Mutating an antibody Fv against a Streptomyces CATRA system-associated protein

The target was a CATRA system-associated protein from Streptomyces, or possibly one domain of it: MSAPGASPRTPPGPDGRTALVDRILALLDYALTDWELPPHRWEKLGTSVETLIAAEAHGGEEAALRRTLVQLQLAAPDRVVPIGSVRPVRVSARHRERMNHLIHTLTPPEPPTAAPAPRSAPPDDRR

The starting Fv was: VH: QVQLVQSGAEVKKPGASVKVSCKASGYTFTDDYIHWVRQAPGQGLEWMGRIGAKYGYTKYAPRLQDRVTMTRDTSTSTVYMELSSLRSEDTAVYYCARTNLEKGYYFDVWGQGTTVTVSS VL: DVVMTQSPLSLPVTLGQPASISCKSSQSSVPPWERKRFNWFQQRPGQSPRRLIYKVSNRASGVPDRFSGSGSGTDFTLKISRVEAEDVGVYYCMQQYGFFATFGQGTRLEIK

Backbone model:
């Protein structure tokens, strides 16, 4: 099932890849906006992010998407924080930048900001 | 100071399109999601969708996804929302609002609103 | 689709008295991280909405301590301990789930 927030002008991709990408993007969105994790979990997640960026640069593979999805799910914050545990922190600027880069790598190219000439524009007058 | 400044009021006929702009100032635009929310006269708030400012990743409300397009121009720190095939029910005030990714603050700054009137 | 149901929809309050607004989400099962995406907004007459409460119970900057949020699961509450004249307006709950957000219908608070 395609995510309803995909570009409205882009047809859905293959079911397997599109579904995995949508799930990864959803978790990255939560990580960027909500998650507070111990620093070592951010570092482990950062490694997975870099691994997927590299895999996508070499043509991509579904197994890399599945591995990254699993790593995101495992990194998700716990409800209960044990007494004496390392204090969770928000995502660093560095990891945020790399996660945004991964989002860009995984999303279809944005369509141009200019639509075909609207009725009120001079090009409509000159067709 | 952090601001979102929207374009001026629009009057449209049914079947036309409208494009509303939202310009960010006073902060690093690329660390945001920009949301669009509309409010019909006397009604509540309806979320329309959002766009990631840096790379343009969009998500739209399912009811509107066939008619709404959001884009951005990072060189001018501006987001655009275009709604096509307008109907009288689209008469509303259209707001932009940000989610700040650095702090994780949802809808922490709102634009002043843009009134769009669709005459039947 | 998730539906956010506020009650009451109209809330006349005597100045200086407490007020309480309830919001219920139709989404009964969420991952742990999604529960923290519950917010309250205030819209004063003629103004844009402003954020009051984020992540269930955290007051936004500049919001007086007479405002408090609480709740868990599907049931959330905004309380104003002593209503002041400047509190007149419409209050909206909002939940963000996945990529989507949904607002409640709004509660109009008025001084009687």
């Amino acid at each position: 099932m395609s995510a309803p927030g995909a570009s409205p002008r882009t047809p859905p991709g293959p079911d397997g890849r599109t579904a995995l990408v949508d799930r990864i993007l959803a978790l990255l969105d939560y990580a960027l906006t909500d998650w507070e994790l111990p620093p070592h979990r951010w570092e482990k997640l950062g490694t997975s992010v870099e691994t997927l960026i590299a895999a996508e640069a070499h043509g991509g593979e579904e197994a890399a998407l599945r591995r990254t999805l699993v790593q995101l799910q495992l990194a998700a914050p716990d409800r209960v924080v044990p007494i004496g545990s390392v204090r969770p922190v928000r995502v660093s600027a560095r990891h945020r930048e790399r996660m945004n880069h991964l989002i860009h790598t995984l999303t279809p190219p944005e369509p141009p900001t200019a639509a075909p000439a609207p009725r009120s524009a001079p090009p409509d007058d000159r067709r | 100071q952090v601001q979102l400044v929207q374009s001026g009021a629009e009057v449209k006929k049914p079947g036309a399109s409208v494009k509303v702009s939202c310009k960010a100032s006073g902060y690093t635009f690329t660390d945001d999601y920009i949301h669009w929310v509309r409010q019909a006269p006397g009604q509540g708030l309806e979320w329309m969708g959002r766009i990631g400012a840096k790379y343009g990743y969009t998500k739209y409300a399912p009811r509107l996804q066939d008619r709404v397009t959001m884009t951005r121009d990072t060189s001018t720190s501006t987001v655009y929302m275009e709604l096509s095939s307008l109907r009288s029910e689209d008469t509303a005030v259209y707001y932009c609002a940000r989610t700040n990714l650095e702090k994780g603050y949802y809808f922490d700054v709102w634009g002043q609103g843009t009134t769009v009137t669709v005459s039947s | 689709d998730v539906v956010m149901t506020q009650s009451p929809l109209s809330l006349p309050v005597t100045l200086g008295q407490p007020a309480s607004i309830s919001c219920k989400s139709s989404q009964s099962s969420v991952p742990p991280w999604e529960r923290k995406r519950f917010n309250w907004f205030q819209q004063r007459p003629g103004q844009s909405p402003r954020r009051l409460i984020y992540k269930v119970s955290n007051r936004a900057s500049g919001v007086p301590d007479r405002f408090s949020g609480s709740g868990s699961g599907t049931d959330f509450t905004l309380k104003i301990s002593r209503v002041e004249a400047e509190d007149v307006g419409v209050y909206y709950c909002m939940q963000q789930y996945g990529f989507f957000a949904t607002f409640g219908q709004g509660t109009r608070l008025e001084i009687k």

The site was a largely helical surface built from two stretches of the target. One ran from D22 to D34 and presented the acids D29 and D34 around Y30 and T33. The other ran from R90 to E110 and included R96, E97, N100 and H104. In the starting complex, VL lay mainly over the first stretch and VH reached both.

Binder residues carry VH or VL throughout and are numbered sequentially along each chain, while unprefixed residues belong to the target. All structures and binding outcomes here were computed, with no measured affinities behind them. Each step was compared with its parent, the best design up to that point.

1. The mutations were VL E34->V and VL Q96->A. VL E34 had rested against Y30 and hydrogen-bonded to it, while VL Q96 had no persistent contact. With both made, predicted affinity was roughly preserved, and the parent was kept. The valine still lay against Y30, and in a shifted pose VL W33 reached P77 while VH Y106 lost its hydrogen bond to D34. The glutamate's bond to Y30 seemed dispensable in this setting.

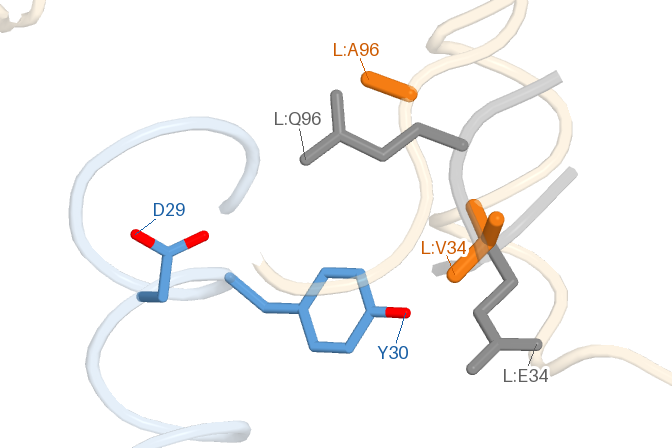
VL E34->V and VL Q96->A near D29 and Y30, with old side chains gray, new ones orange and target residues blue. Throughout, dashed lines are the polar contacts of just the one model drawn; a bond that most other predictions lack is treated as absent in the text.

2. VH R50->Y was paired with VL K55->Q. The arginine had formed a salt bridge with D29, and the lysine had sat near the like charge of R90. The predicted effect on binding, judged against the parent, was a large reduction. The variant could not be placed reliably on the target and was dropped. Since relieving a repulsion should cost little, the lost bridge to D29 was the likelier cause, though the pair did not isolate it.

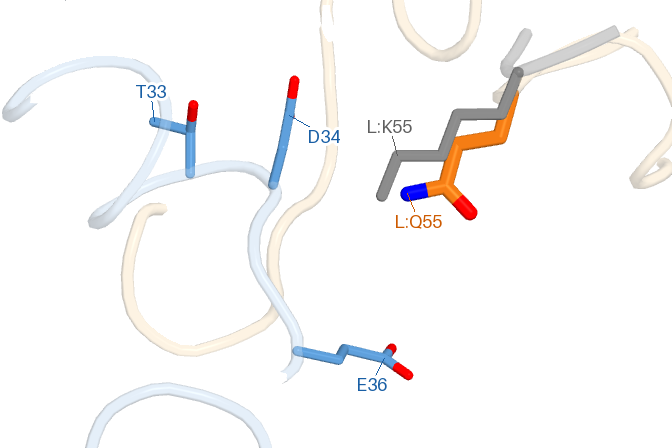
VL K55->Q, shown with target T33, D34 and E36.

3. This step combined VH L101->I with VL E34->V. The leucine's contact had been a backbone hydrogen bond to R90, and the glutamate had touched and hydrogen-bonded to Y30. The complex was predicted to hold together far less tightly than the parent's, and neither mutation was kept. There was no trustworthy pose to inspect. The valine had been tolerated in step 1, so the branched isoleucine or this particular combination may have been responsible, but the contacts did not explain the loss.

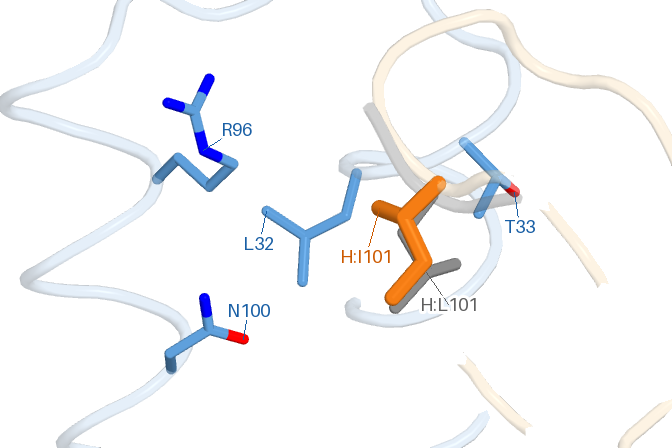
VH L101->I amid target L32, T33, R96 and N100.

4. VH G52->Y and VL P31->Y put tyrosines into CDR-H2 and CDR-L1, at positions with no lasting target contact. The variant gained predicted affinity and became the parent. VH Y52 settled against N100, whereas VL Y31 found no steady partner. As the pose moved, VH Y33 switched its hydrogen bond from D29 to N100, and VH Y55 left N100 and H101. The new aromatic arrangement around N100 may have helped, but replacing a glycine and a proline could also have reshaped the loops.

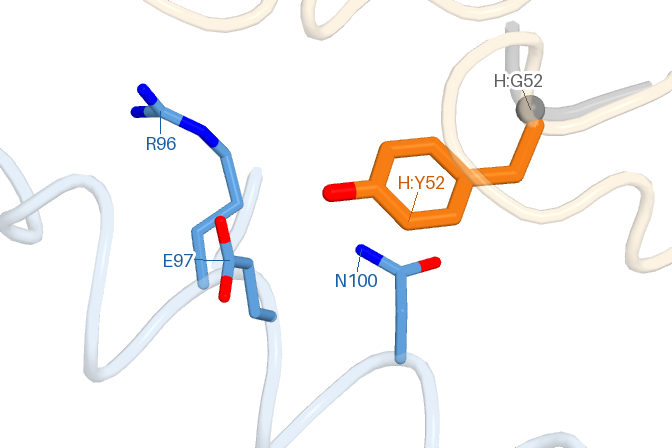
VH G52->Y beside target R96, E97 and N100, with the old binder superposed on the new pose.

5. Next came VH D31->S and VH Y57->F. The aspartate had been salt-bridged to R96, and the tyrosine had lain across N100, H101 and H104, hydrogen-bonding to H101. Together they weakened the modelled interaction, and the parent stood. The serine made no stable contact, the phenylalanine moved over to T107, and VH Y33 swung back from N100 to D29. Losing the carboxylate, the hydroxyl or both probably loosened the hold of VH on that helix.

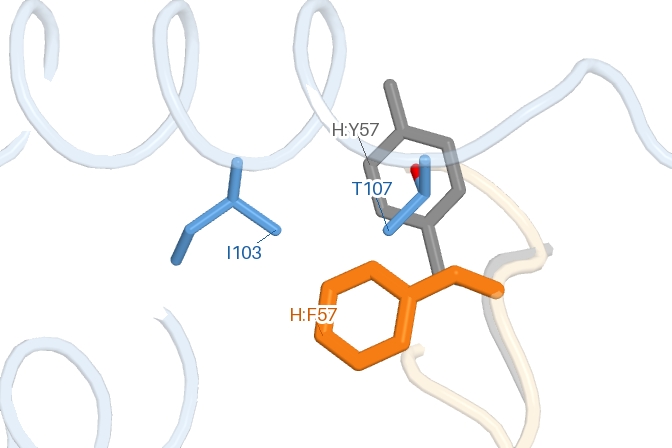
VH Y57->F with target I103 and T107, the old binder overlaid on the new pose.

6. VH Y33->G was made alongside VL Y97->D. VH Y33 had leaned on N100 and hydrogen-bonded to it, while VL Y97 had only grazed Y30. With these mutations, predicted affinity slipped, and both were discarded. The glycine offered no steady contact, and the aspartate still only skimmed Y30. In the altered pose VH Y52 left N100, and the bridge from VH D31 to R96 broke. Removing the ring at N100 was a plausible cause, although an added acid near an acidic stretch may also have hurt.

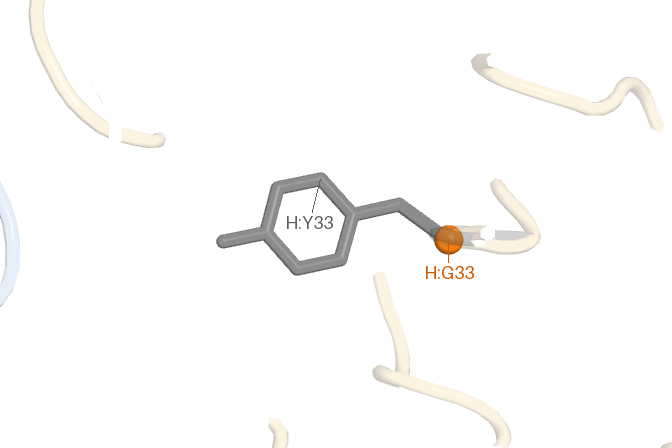
VH Y33->G, with the old binder superposed on the new pose and no target residue near enough to draw.

7. The pair here was VH Y57->E and VL Q96->L. The tyrosine had covered N100, H101 and H104, and in this parent the glutamine had hydrogen-bonded to D29. The computed effect on binding was a reduction, so the parent remained. The glutamate touched only H104, the leucine merely brushed Y30, and VH Y33 lost its hold on N100. As in step 5, the hydrogen bond to H101 went with the tyrosine, suggesting that both ring and hydroxyl were useful, though the lost bond to D29 was an equally fair suspect.

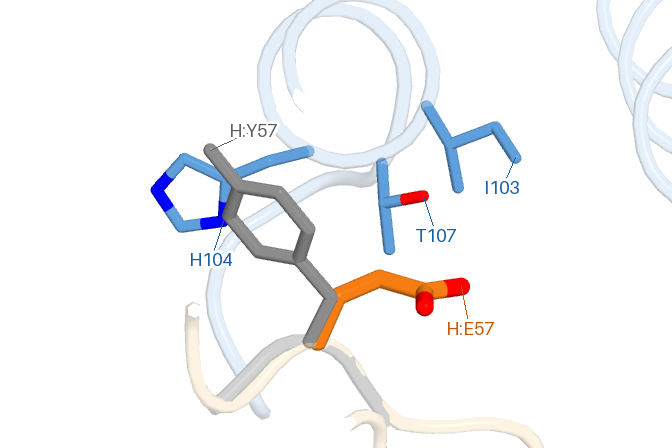
VH Y57->E near target I103, H104 and T107, the old binder overlaid on the new pose.

8. VH R50->V came with VL E34->Q. The arginine had been paired with D29, and the glutamate had rested on Y30. The variant was predicted to bind far less tightly than the parent, gave no dependable pose and was set aside. Glutamate to glutamine was the milder change, and both replacements of VH R50 had now accompanied a large loss. I took that as evidence, short of proof, that D29 needed this countercharge.

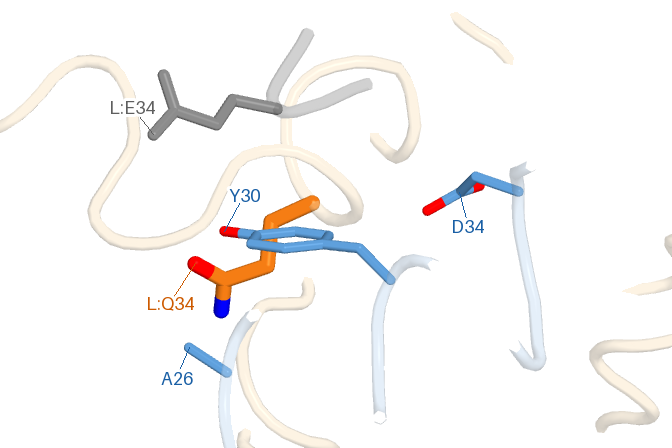
VL E34->Q with target A26, Y30 and D34, the variant superposed on the parent's pose.

9. This step introduced VH K59->N and VL G98->T. The lysine had contacted and hydrogen-bonded to T107, and the glycine had lightly touched A26, D29 and Y30. The variant gained affinity in the prediction and took over as parent. VL T98 sat against A26, while VH N59 scarcely reached T107. The pose shifted to bring VH Y33 onto L32 and VH L101 onto L32 and T33, at the expense of hydrogen bonds to T33 and D29. Better nonpolar packing may have outweighed those losses, but neither mutation could be credited alone.

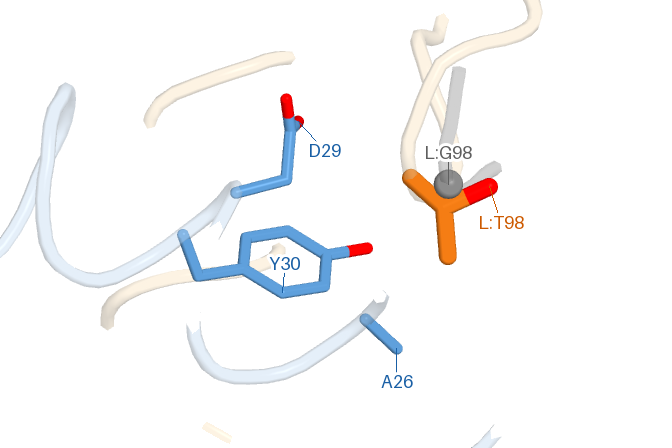
VL G98->T next to target A26, D29 and Y30.

10. VH Y52->A and VL F99->I each replaced an aromatic ring. The tyrosine had lain against N100, and the phenylalanine against L25, D29 and I103. The pair left the predicted interaction about as strong as before and was not carried forward. The alanine had no steady contact and the isoleucine kept only D29, but VH Y55 and VH Y57 made fresh contacts with N100. Neighbouring tyrosines apparently could stand in for VH Y52, a reason not to attribute step 4 to that ring alone.

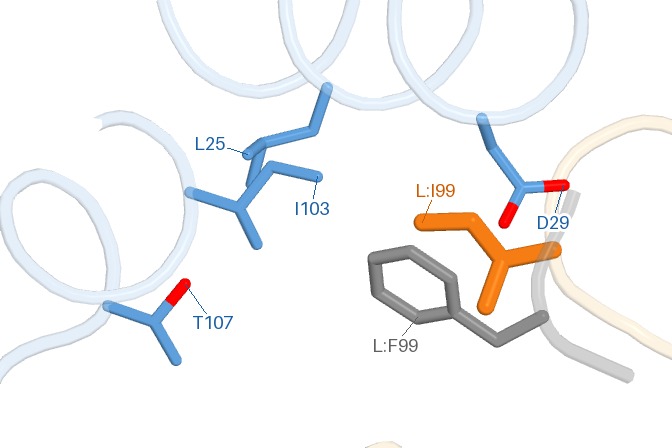
VL F99->I among target L25, D29, I103 and T107.

11. VH L101->I was now combined with the reversion VL T98->G. The leucine had contacted L32, T33 and R96, with a backbone hydrogen bond to R90, and the threonine had touched A26. With both changes, computed affinity was essentially preserved, and the parent stayed. The isoleucine kept all but R96, and the glycine made a backbone hydrogen bond to Y30. Isoleucine could therefore fit here, so the loss in step 3 probably depended on its background. The threonine did not appear essential either.

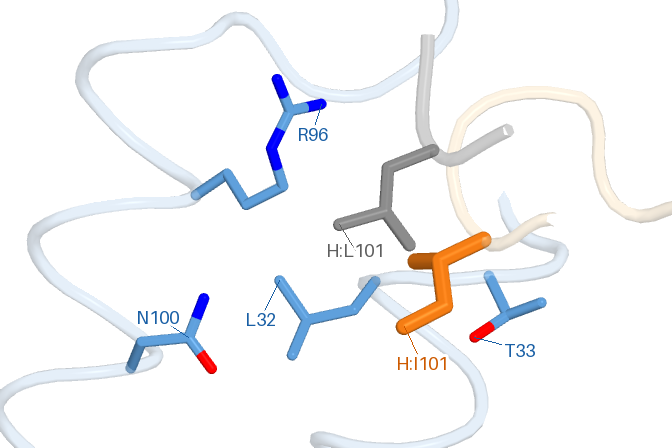
VH L101->I, drawn with target L32, T33, R96 and N100.

12. The mutations were VH Y55->K and VH Y106->T. VH Y55 had touched and hydrogen-bonded to E97, and VH Y106 had lain over T33 and D34, hydrogen-bonding to the latter. The predicted effect on binding was an improvement, making this the parent. VH K55 formed a salt bridge with E97, and VH T106 retained T33. In the adjusted pose VL K55 bridged to D34, VL Y31 hydrogen-bonded to Q73, and VL W33 reached L27. Better charge pairing was the likely reason, with the smaller threonine perhaps opening the way to D34.

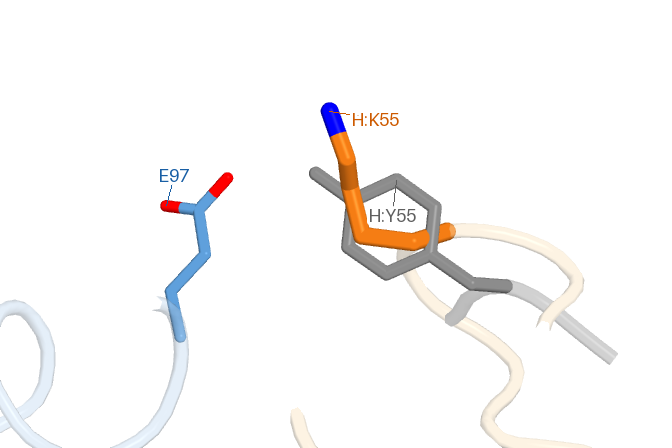
VH Y55->K beside target E97.

13. VH G104->E and VL R37->D each introduced an acid. The glycine had just brushed T33 and R90, whereas the arginine had lain along D29 and Y30, salt-bridging to D29 and hydrogen-bonding to T33. The complex was modelled as far less tight than the parent's, with no well-defined pose, and the pair was rejected. Reversing the charge beside D29 probably turned attraction into repulsion, although losing a glycine in CDR-H3 could have contributed.

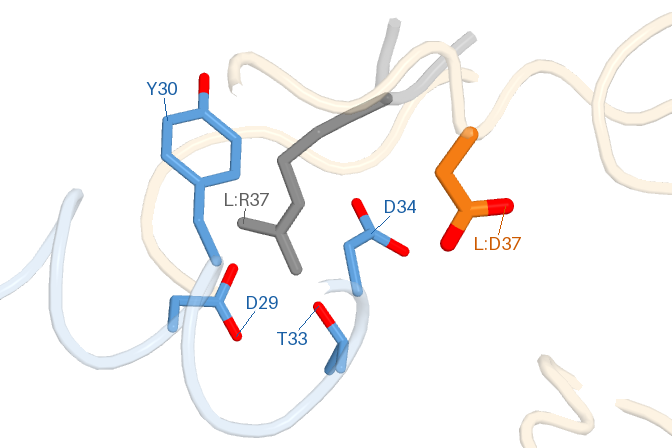
VL R37->D with target D29, Y30, T33 and D34.

14. VH Y33->Q was paired with VH Y52->S. Both tyrosines had pressed against N100, and VH Y33 had also hydrogen-bonded to it. The variant lost a great deal of predicted affinity and was not kept. Its placement was too uncertain to read contacts from. Since removing VH Y52 had been tolerated in step 10, while removing VH Y33 had accompanied a loss in step 6, the likelier cause was the change at VH Y33 or the loss of both rings together.

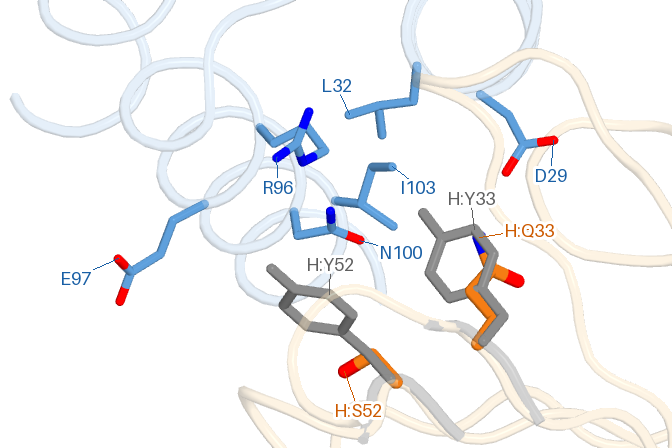
VH Y33->Q and VH Y52->S near target D29, L32, R96, E97, N100 and I103, the variant superposed on the parent's pose.

The best design overall came from step 12 and was predicted to bind far better than the start, with a confidently modelled interface. It carried VH G52->Y, VH Y55->K, VH K59->N, VH Y106->T, VL P31->Y and VL G98->T.

Its sequence was: VH: QVQLVQSGAEVKKPGASVKVSCKASGYTFTDDYIHWVRQAPGQGLEWMGRIYAKKGYTNYAPRLQDRVTMTRDTSTSTVYMELSSLRSEDTAVYYCARTNLEKGYTFDVWGQGTTVTVSS VL: DVVMTQSPLSLPVTLGQPASISCKSSQSSVYPWERKRFNWFQQRPGQSPRRLIYKVSNRASGVPDRFSGSGSGTDFTLKISRVEAEDVGVYYCMQQYTFFATFGQGTRLEIK

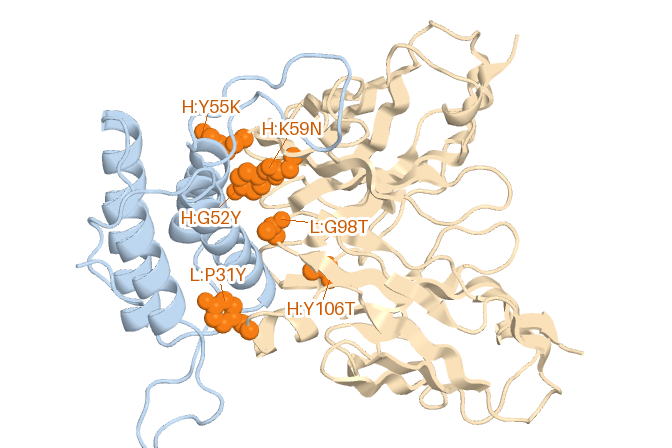
The whole final complex, with the target pale blue, the binder pale orange and side chains that differ from the start as orange spheres.

Taken together, the predictions favored a binder that answered this target's charges. That meant arginines at VH 50 and VL 37 for D29, lysines at VH 54 and VH 55 for E97, a lysine at VL 55 for D34, and an aspartate at VH 31 for R96. Along the helix bearing N100, H101 and H104, they favored tyrosines at VH 33 and VH 57, which supplied both a flat surface and a hydrogen bond. Nonpolar contact came from an aliphatic side chain at VH 101 against L32 and from VL W33 over A26, L27 and Y30.

There appeared to be more latitude at VH 52, VL 98 and VL 99, though every mutation came in a pair, so these assignments remained inferences. The predictions argued most strongly against removing either arginine at D29, setting an acid opposite it, or stripping both rings from N100, and more moderately against replacing the tyrosine at VH 57.